Biochemist: What surface of the target does this antibody cover?

Structural biologist: A patch of helices and neighboring strands on bL17, a protein of the bacterial large ribosomal subunit. All structures and outcomes here are computed predictions, and real binding may differ.

Biochemist: The target sequence is: MRHRHGYRKLGRTSSHRAALLKNLSIALIENGKIETTVSKAKELRSYVEKLITTARTGEAEAHRSVFAALQSKEATKKLLNEVAPQYKDRKGGYTRITRTRIRRGDATTMAFIEFV

The starting antibody Fv is: VH: QVQLVESGGGVVRPGRSLRLSCAASGFTFSDYGMNWVRQAPGKGLEWVALIGFGLSFRYYRDSVKGRFTISRDDSKNTLYLQMNSLRTEDTAVYYCARAVQLYVGEGTIYYAMDVWGLGTTVTVSS VL: DIVMTQSPLSLSVTPGEPASISCRSSQSLVDSSGYNQLDWYLQKPGHSPQLLIYLVSNRFSGVPDRFSGSGSGTEYTLKISRVEAEDVGVYYCMQSRYRPYTFGQGTKLEIK

Modelled complex:
Amino acid sequence: MRHRHGYRKLGRTSSHRAALLKNLSIALIENGKIETTVSKAKELRSYVEKLITTARTGEAEAHRSVFAALQSKEATKKLLNEVAPQYKDRKGGYTRITRTRIRRGDATTMAFIEFV
Amino acid sequence: QVQLVESGGGVVRPGRSLRLSCAASGFTFSDYGMNWVRQAPGKGLEWVALIGFGLSFRYYRDSVKGRFTISRDDSKNTLYLQMNSLRTEDTAVYYCARAVQLYVGEGTIYYAMDVWGLGTTVTVSS
Amino acid sequence: DIVMTQSPLSLSVTPGEPASISCRSSQSLVDSSGYNQLDWYLQKPGHSPQLLIYLVSNRFSGVPDRFSGSGSGTEYTLKISRVEAEDVGVYYCMQSRYRPYTFGQGTKLEIK
């Protein structure tokens, strides 16, 4: 009998999760603030803050690593040149999650995630 | 009862400046991105600029880059468009429009312009 | 810039008859998640534009079900199954896949 633990709750394979986090990161970088589910916001926080920590070093290897994750020239440039430099003297805590509402239909708790 | 009201339009000579304002009410202004869209007399719609949140994420159409500055003051619930070095081709009705997040899918965050103001008229002529 | 081309530019329709407006983009509007970033707006005479359809085929709140949208890639269509007098105005497609965002030229719908 096949076990459907964890993957059904998240609803995605690891490659689909990577694509999800990549696209949400690009949206956050481009907009500065987005609304999504609380669970996606928490996953996105961990993912994006690692990218910022890498990007704030300013090294050429940082560009390659960030681009490999985001696969977007514009988002990579914005993270490296505009977002990450604001955190050069600060380690961690680059984002904030604020619960907003209960989504109609499925009663899922929504939240903003934004750069601080 | 969401409402956007533009002001600051007028008649000016080429090379002059104007500042447009858009007063927002009936919603939490700081939770939305904002757009300026213009319409020249007898012509179609033309997107001008977008401002997001936080770290001054701003985007412009190429023909206004360097001349126009979009900004916002969340404490006053007001969107601004500073228009410098105006040209006759900038003559239009200028609308502000709220960007609402309509879709949160798998890796897609989608925005559309759900609420528009009534517009303010800018005429640039000698 | 992405060029959005609408056809026809003007349309005269007898009430109760169907109408169809096409929109072609100079590049595919598909994003990395497979969504086509194409919206439809209506500007009634003397009014500001209003959102009609988003993401090709989703009716915005309050939009009658006689409006439907379809298409993908570079070709999109707005259909009105039975035109009513209140549908008069100028219809615009808009793409938001690439900056700058761009509108079609507009299609003026009139009643015969």
């Amino acid at each position: 009998m096949r076990h459907r633990h964890g993957y059904r709750k998240l609803g995605r394979t690891s490659s689909h999760r990577a694509a999800l986090l990549k696209n949400l990161s690009i949206a956050l970088i481009e907009n500065g603030k987005i609304e999504t589910t609380v669970s996606k916001a928490k996953e996105l926080r961990s993912y994006v803050e690692k990218l910022i920590t890498t990007a704030r070093t300013g090294e050429a290897e940082a560009h390659r690593s960030v681009f490999a994750a985001l696969q977007s020239k514009e988002a990579t440039k914005k993270l490296l040149n505009e977002v990450a430099p604001q955190y050069k003297d600060r380690k961690g805590g680059y984002t904030r999650i604020t619960r907003t509402r209960i989504r109609r239909g499925d009663a899922t708790t929504m939240a903003f995630i934004e750069f601080v | 009862q969401v409402q956007l009201v533009e002001s600051g339009g007028g008649v000016v000579r080429p090379g002059r400046s104007l500042r447009l304002s858009c007063a927002a009410s009936g919603f939490t202004f700081s939770d939305y991105g904002m757009n300026w869209v213009r319409q020249a007399p007898g012509k179609g719609l033309e997107w001008v600029a977008l401002i997001g949140f936080g770290l001054s994420f701003r985007y412009y159409r190429d023909s206004v880059k360097g001349r126009f500055t979009i900004s916002r003051d969340d404490s006053k619930n007001t969107l601004y468009l500073q228009m410098n070095s105006l040209r006759t081709e900038d003559t239009a009705v200028y609308y502000c429009a709220r960007a609402v997040q309509l879709y949160v899918g798998e890796g897609t965050i989608y925005y559309a312009m759900d609420v528009w103001g009534l517009g303010t008229t800018v005429t640039v002529s000698s | 810039d992405i060029v959005m081309t609408q056809s026809p530019l003007s349309l005269s329709v007898t009430p109760g008859e169907p109408a169809s407006i096409s929109c072609r983009s100079s590049q595919s509007l598909v994003d990395s998640s497979g969504y086509n970033q194409l919206d439809w707006y209506l500007q009634k005479p003397g009014h500001s534009p209003q959102l009609l359809i988003y993401l090709v085929s989703n009716r915005f709140s309050g939009v009658p079900d006689r409006f439907s949208g379809s298409g993908s890639g570079t070709e999109y269509t707005l259909k009105i199954s039975r035109v009513e007098a209140e549908d008069v105005g100028v219809y615009y497609c808009m793409q938001s896949r690439y900056r700058p965002y761009t509108f079609g030229q507009g299609t003026k719908l009139e009643i015969k």

Numbering is sequential along each chain. Antibody residues carry a VH or VL label, and unlabelled ones are the target's. What does VH F53Y/G107T do in the first trial?

Structural biologist: Predicted affinity increases greatly, and this becomes the reference, the design that mutations build on and are compared with. The start has no reliable placement on the target. Now VH Tyr53, in CDR-H2, forms a backbone-to-backbone hydrogen bond with Asn31 and rests against Gly32 and Lys33. VH Thr107, in CDR-H3, lies against His16 and Leu20 and has a backbone hydrogen bond to Asn23. Threonine may stiffen the loop while adding surface, but neither mutation is tested alone.

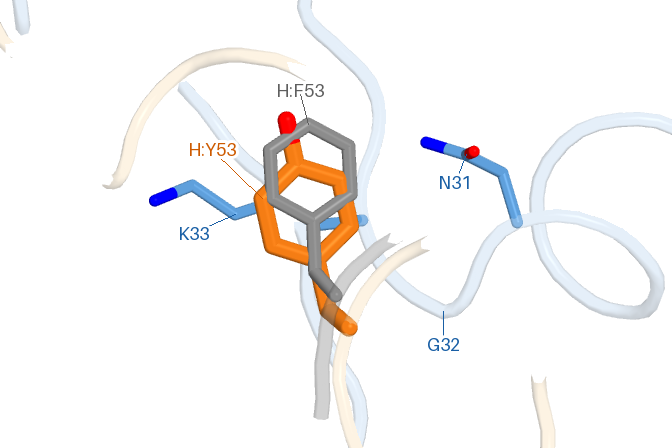
VH F53Y beside Asn31, Gly32 and Lys33, with the old side chain gray, the new one orange and target residues blue. The close-ups each come from a single predicted structure, whose polar contacts are dashed; the text follows the consensus of the predictions, so the two can differ.

Biochemist: What about VH G52A/T107G?

Structural biologist: It comes out far behind in the prediction, with no dependable binding position. VH Gly52 only grazes Asn31, and alanine's methyl group might crowd CDR-H2. Glycine at VH 107 removes the side chain facing His16 and Leu20. Either could be responsible.

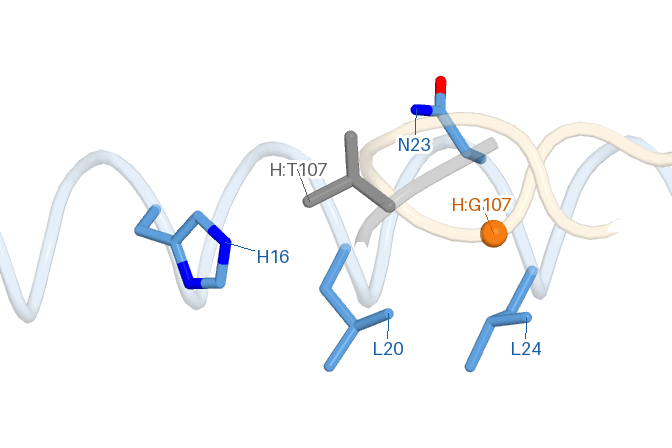
VH T107G laid onto the reference pose, near His16, Leu20 and Asn23.

Biochemist: How does VH Y53T/F57I fare?

Structural biologist: Computed binding goes down sharply. VH Thr53 keeps the backbone bond to Asn31 and adds others. But VH Phe57, in the same loop, reaches Glu30, Asn31, Gly32, Lys78, Val83 and Phe115, whereas isoleucine retains only Glu30. VH Ser30 and VH Ser56 also lose hydrogen bonds, although VH Leu55 picks up Gln86 and Phe115. The loop seems to settle differently without its two rings.

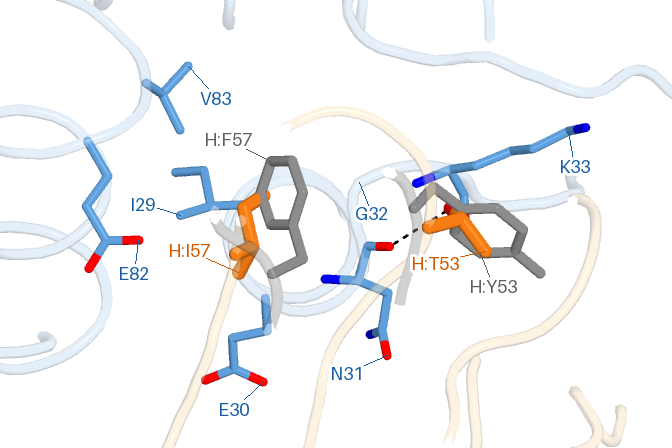
VH Y53T/F57I with the target's Ile29 to Lys33, Glu82 and Val83.

Biochemist: And VH E106D with VL S32M?

Structural biologist: Predicted affinity is about unchanged, so the reference stays. The shorter VH Asp106 keeps the backbone hydrogen bond to Lys40 but loses contact with His16. In CDR-L1, VL Met32 rests on Gln71, which serine only brushes. These small changes may offset each other, or both may matter little.

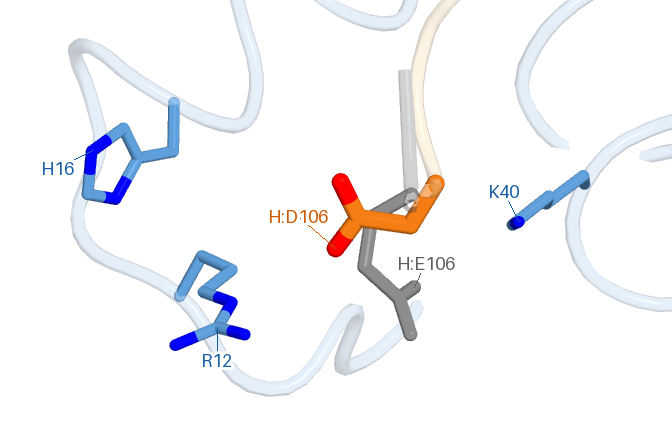
VH E106D near Arg12, His16 and Lys40.

Biochemist: What happens with VH Y53Q/F57L?

Structural biologist: It is predicted to bind much more weakly, and its placement is uncertain. The ring against Lys33 goes, as does the ring reaching Val83 and Phe115. Leucine is still hydrophobic, but may be a poor substitute for a broad, flat face.

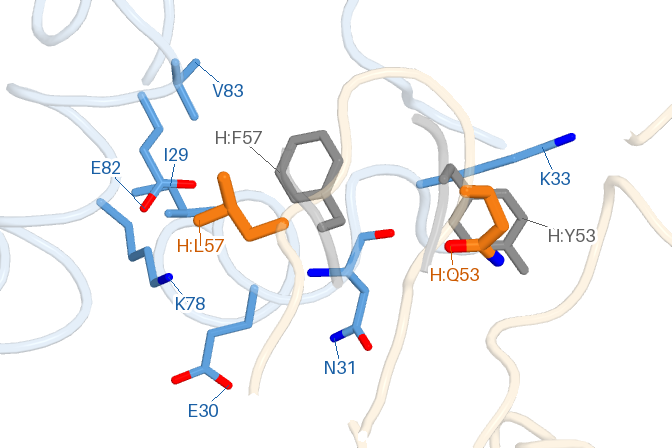
VH Y53Q/F57L among Glu30, Asn31, Lys33, Lys78 and Val83.

Biochemist: How about VH Q101N with VL S33R?

Structural biologist: That pair falls far behind in the prediction, without a trustworthy pose. In the reference, VH Gln101 of CDR-H3 lies against Glu35 and hydrogen bonds to its backbone, while VL Ser33 bonds to Asn23. Asparagine may be too short for the first bond, and arginine too bulky for the second site.

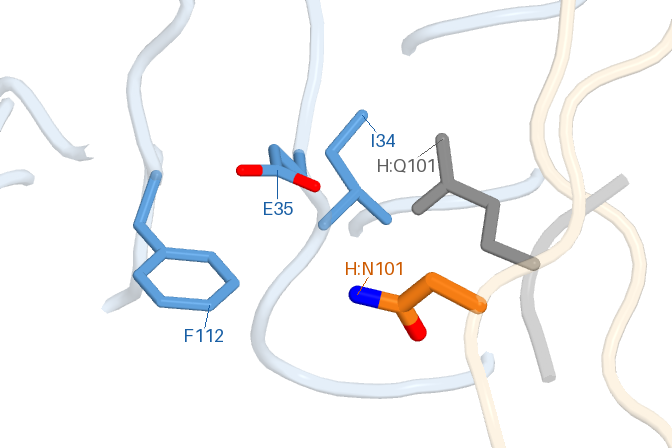
VH Q101N beside Ile34, Glu35 and Phe112.

Biochemist: What does VH Y103W/Y111F give?

Structural biologist: Computed binding goes up, and both CDR-H3 mutations enter the reference. VH Tyr103 hardly reaches Thr36, but tryptophan covers Leu20, Leu24 and Thr36. VH Phe111 sits against Asn31 just as tyrosine does. Nearby, VH Thr108 gains a hydrogen bond to Asn23 and VH Ile109 meets Ala27. The larger indole plausibly suits the two leucines, though this trial does not isolate it.

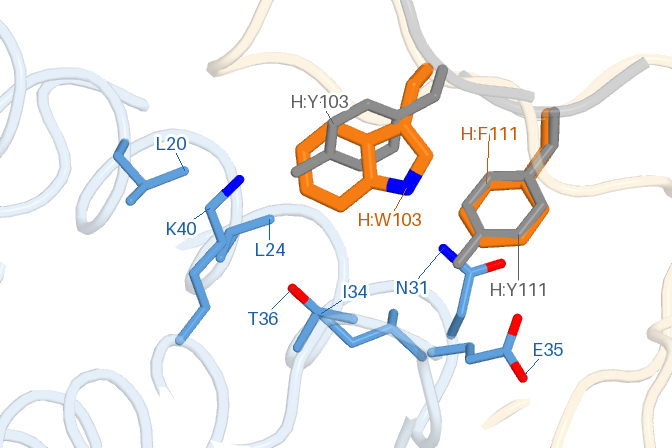
VH Y103W/Y111F with Leu20, Leu24, Asn31 and Thr36.

Biochemist: And VH Y59L/Q101L?

Structural biologist: Predicted affinity decreases steeply, and no clear pose emerges. VH Tyr59, in CDR-H2, hydrogen bonds to Lys78 and the backbone of Glu30, and VH Gln101 to the backbone of Glu35. Leucine side chains cannot make those bonds, so they probably leave polar partners unsatisfied.

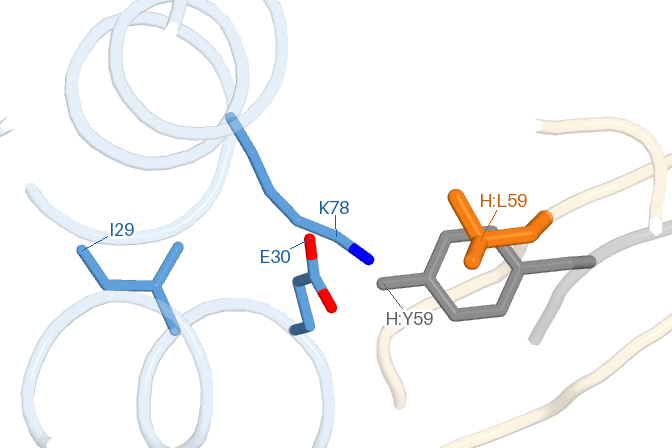
VH Y59L near Ile29, Glu30 and Lys78.

Biochemist: Where does VH S56G/T107G land?

Structural biologist: Far behind in the prediction, with its position unresolved. In the reference, VH Ser56 bonds to Gln86 and has a backbone bond to Lys78, while VH Thr107 meets His16 and Leu20. The glycines remove both side chains and may loosen two contact loops at once.

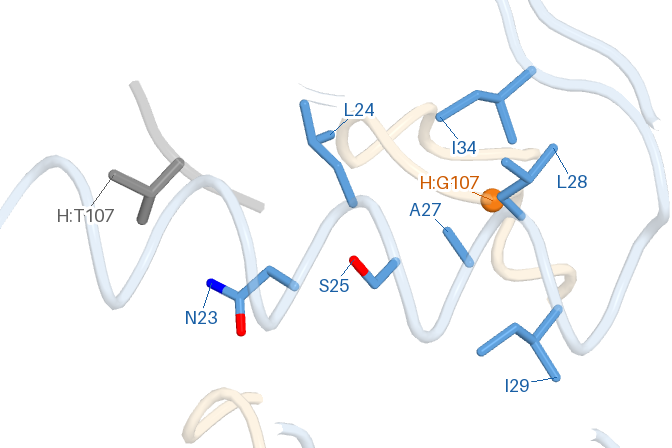
VH T107G laid onto the reference pose, with Asn23, Leu24, Ala27 and Ile34.

Biochemist: What about VH T107S/F111Q?

Structural biologist: Computed binding goes down a long way, and the complex is too uncertain to read. Serine keeps the hydroxyl of VH Thr107 but lacks its methyl group, which may matter near Leu20. Glutamine at VH 111 replaces the ring against Asn31 with a flexible polar chain. Lost packing at either site could explain it.

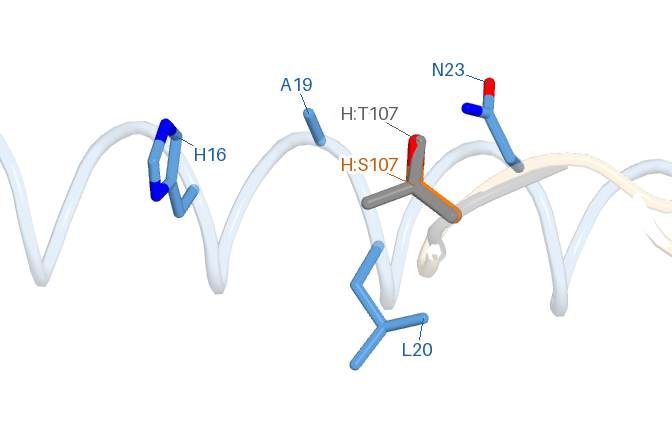
VH T107S beside His16, Ala19, Leu20 and Asn23.

Biochemist: How does VH W103H/F111S compare?

Structural biologist: It is predicted to bind far more weakly, again without a settled pose. Both side chains become smaller and more polar. Histidine probably covers Leu20 and Leu24 less well than tryptophan, and serine offers Asn31 little surface.

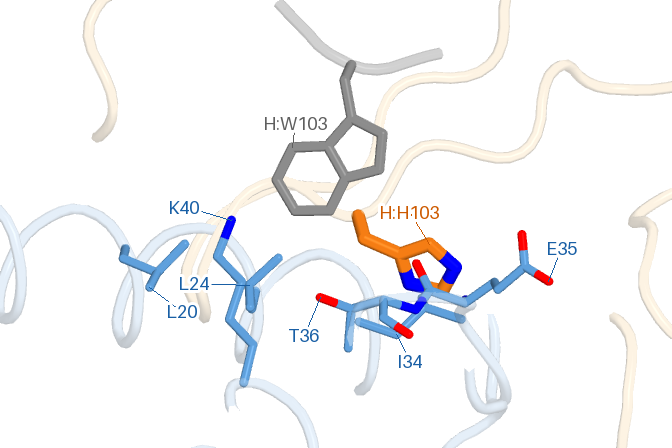
VH W103H laid onto the reference pose, near Leu20, Leu24 and Thr36.

Biochemist: And VH T108Y with VL R99K?

Structural biologist: This variant is predicted to bind more tightly and becomes the reference. VH Tyr108 trades threonine's hydrogen bond with Asn23 for packing against it. In CDR-L3, VL Arg99 has a salt bridge to Glu30, which lysine scarcely reaches. With two polar interactions lost, the contacts don't readily explain the gain.

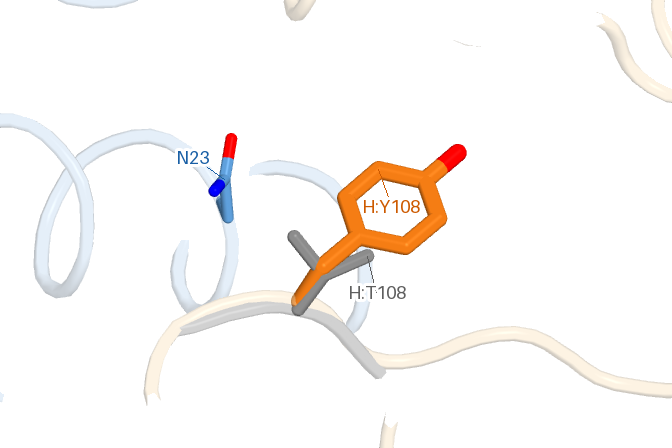
VH T108Y beside Asn23.

Biochemist: What comes of VH F57H with VL K99N?

Structural biologist: A large decrease in predicted affinity, and no reliable placement. Histidine puts a smaller, polar ring where VH Phe57 meets Val83 and Phe115. VL Lys99 has little contact to lose, but asparagine could alter its loop, so the cause stays open.

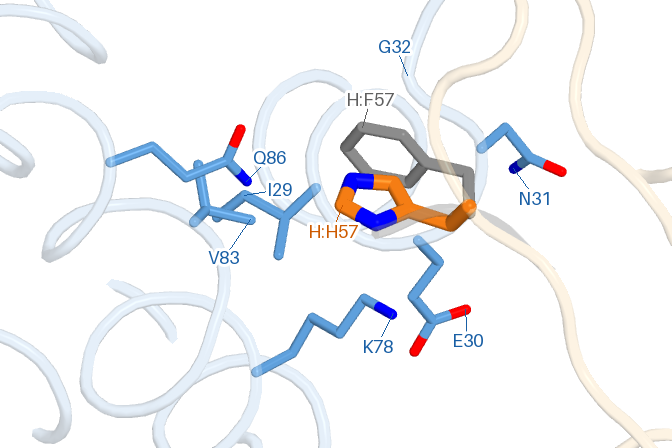
VH F57H laid onto the reference pose, among Glu30, Asn31, Lys78 and Val83.

Biochemist: What about VH F57Y/T107G?

Structural biologist: It comes out far behind in the prediction. VH Tyr57 keeps Asn31, Gly32 and Lys78 but loses Glu30, Val83 and Phe115, perhaps because its hydroxyl fits poorly. VH Gly107 only skims the helix, and VH Trp103 shifts from Leu24 and Thr36 to Glu35. A new salt bridge from VH Asp31 to Lys33 apparently cannot compensate.

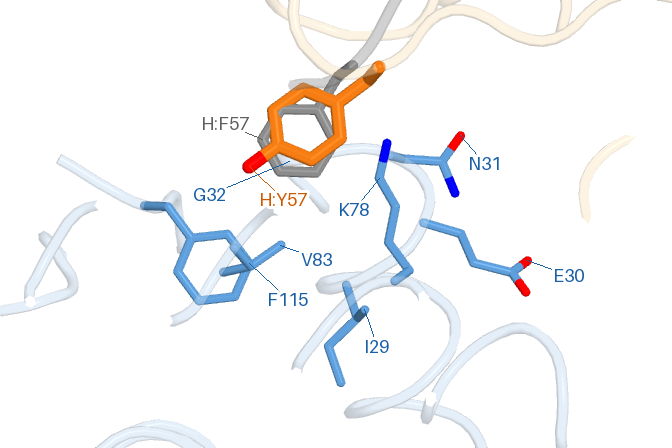
VH F57Y with Glu30, Asn31, Gly32, Lys78, Val83 and Phe115.

Biochemist: And VH F57G with VL S96G?

Structural biologist: Computed binding goes down. VH Gly57 retains only a faint contact with Lys78, and VL 96 has no consistent contact either way. VH Ser56 loses its bond to Gln86, VH Tyr59 its bond to Glu30, and VL Ser32 its packing on Gln71, while the VH Asp31 salt bridge appears again. Removing the ring costs less here than the other trials at VH 57, so their partner mutations or ill-fitting side chains probably add to those losses.

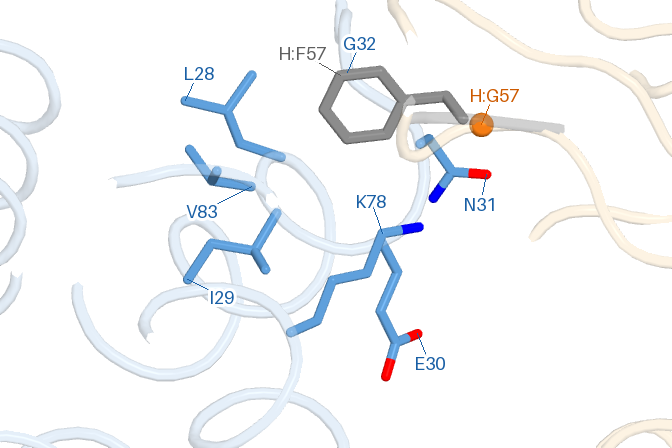
VH F57G near the target's Leu28 to Gly32, Lys78 and Val83.

Biochemist: Which design is best overall?

Structural biologist: The one carrying VH F53Y/Y103W/G107T/T108Y/Y111F and VL R99K, predicted to bind far more tightly than the start. Its sequence is: VH: QVQLVESGGGVVRPGRSLRLSCAASGFTFSDYGMNWVRQAPGKGLEWVALIGYGLSFRYYRDSVKGRFTISRDDSKNTLYLQMNSLRTEDTAVYYCARAVQLWVGETYIYFAMDVWGLGTTVTVSS VL: DIVMTQSPLSLSVTPGEPASISCRSSQSLVDSSGYNQLDWYLQKPGHSPQLLIYLVSNRFSGVPDRFSGSGSGTEYTLKISRVEAEDVGVYYCMQSRYKPYTFGQGTKLEIK

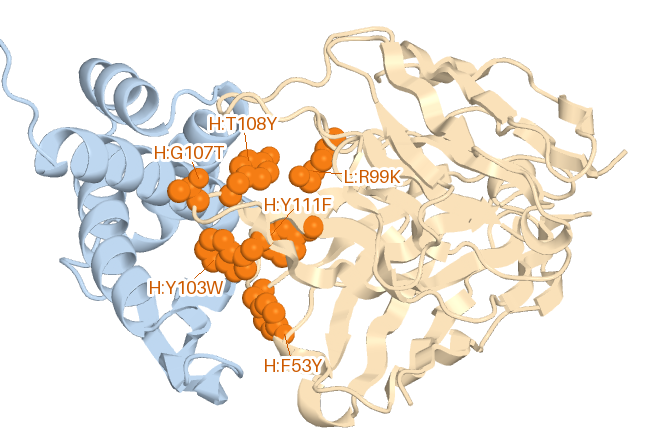
The final complex, with the target pale blue, the antibody pale orange and side chains that differ from the start as orange spheres.

Biochemist: So what does this target want from a binder?

Structural biologist: The predictions favor two packed patches edged with hydrogen bonds. In CDR-H2, that means phenylalanine at VH 57 reaching Val83 and Phe115, tyrosine at VH 53 along Asn31 and Lys33, and hydroxyls at VH 56 and VH 59 for Gln86 and Lys78. In CDR-H3, it means tryptophan at VH 103, threonine at VH 107 and isoleucine at VH 109 over the helix bearing Leu20 and Leu24, rings at VH 108 and VH 111, and glutamine at VH 101 for the Glu35 backbone. VL Ser33 adds a bond to Asn23, and VL Arg97 a salt bridge to Glu74.

They disfavor variants that replace VH Phe57, shrink VH Thr107, swap CDR-H3 rings for smaller polar groups, or put leucine in place of hydrogen-bonding side chains. Since every trial pairs two mutations, each single-position preference remains an inference.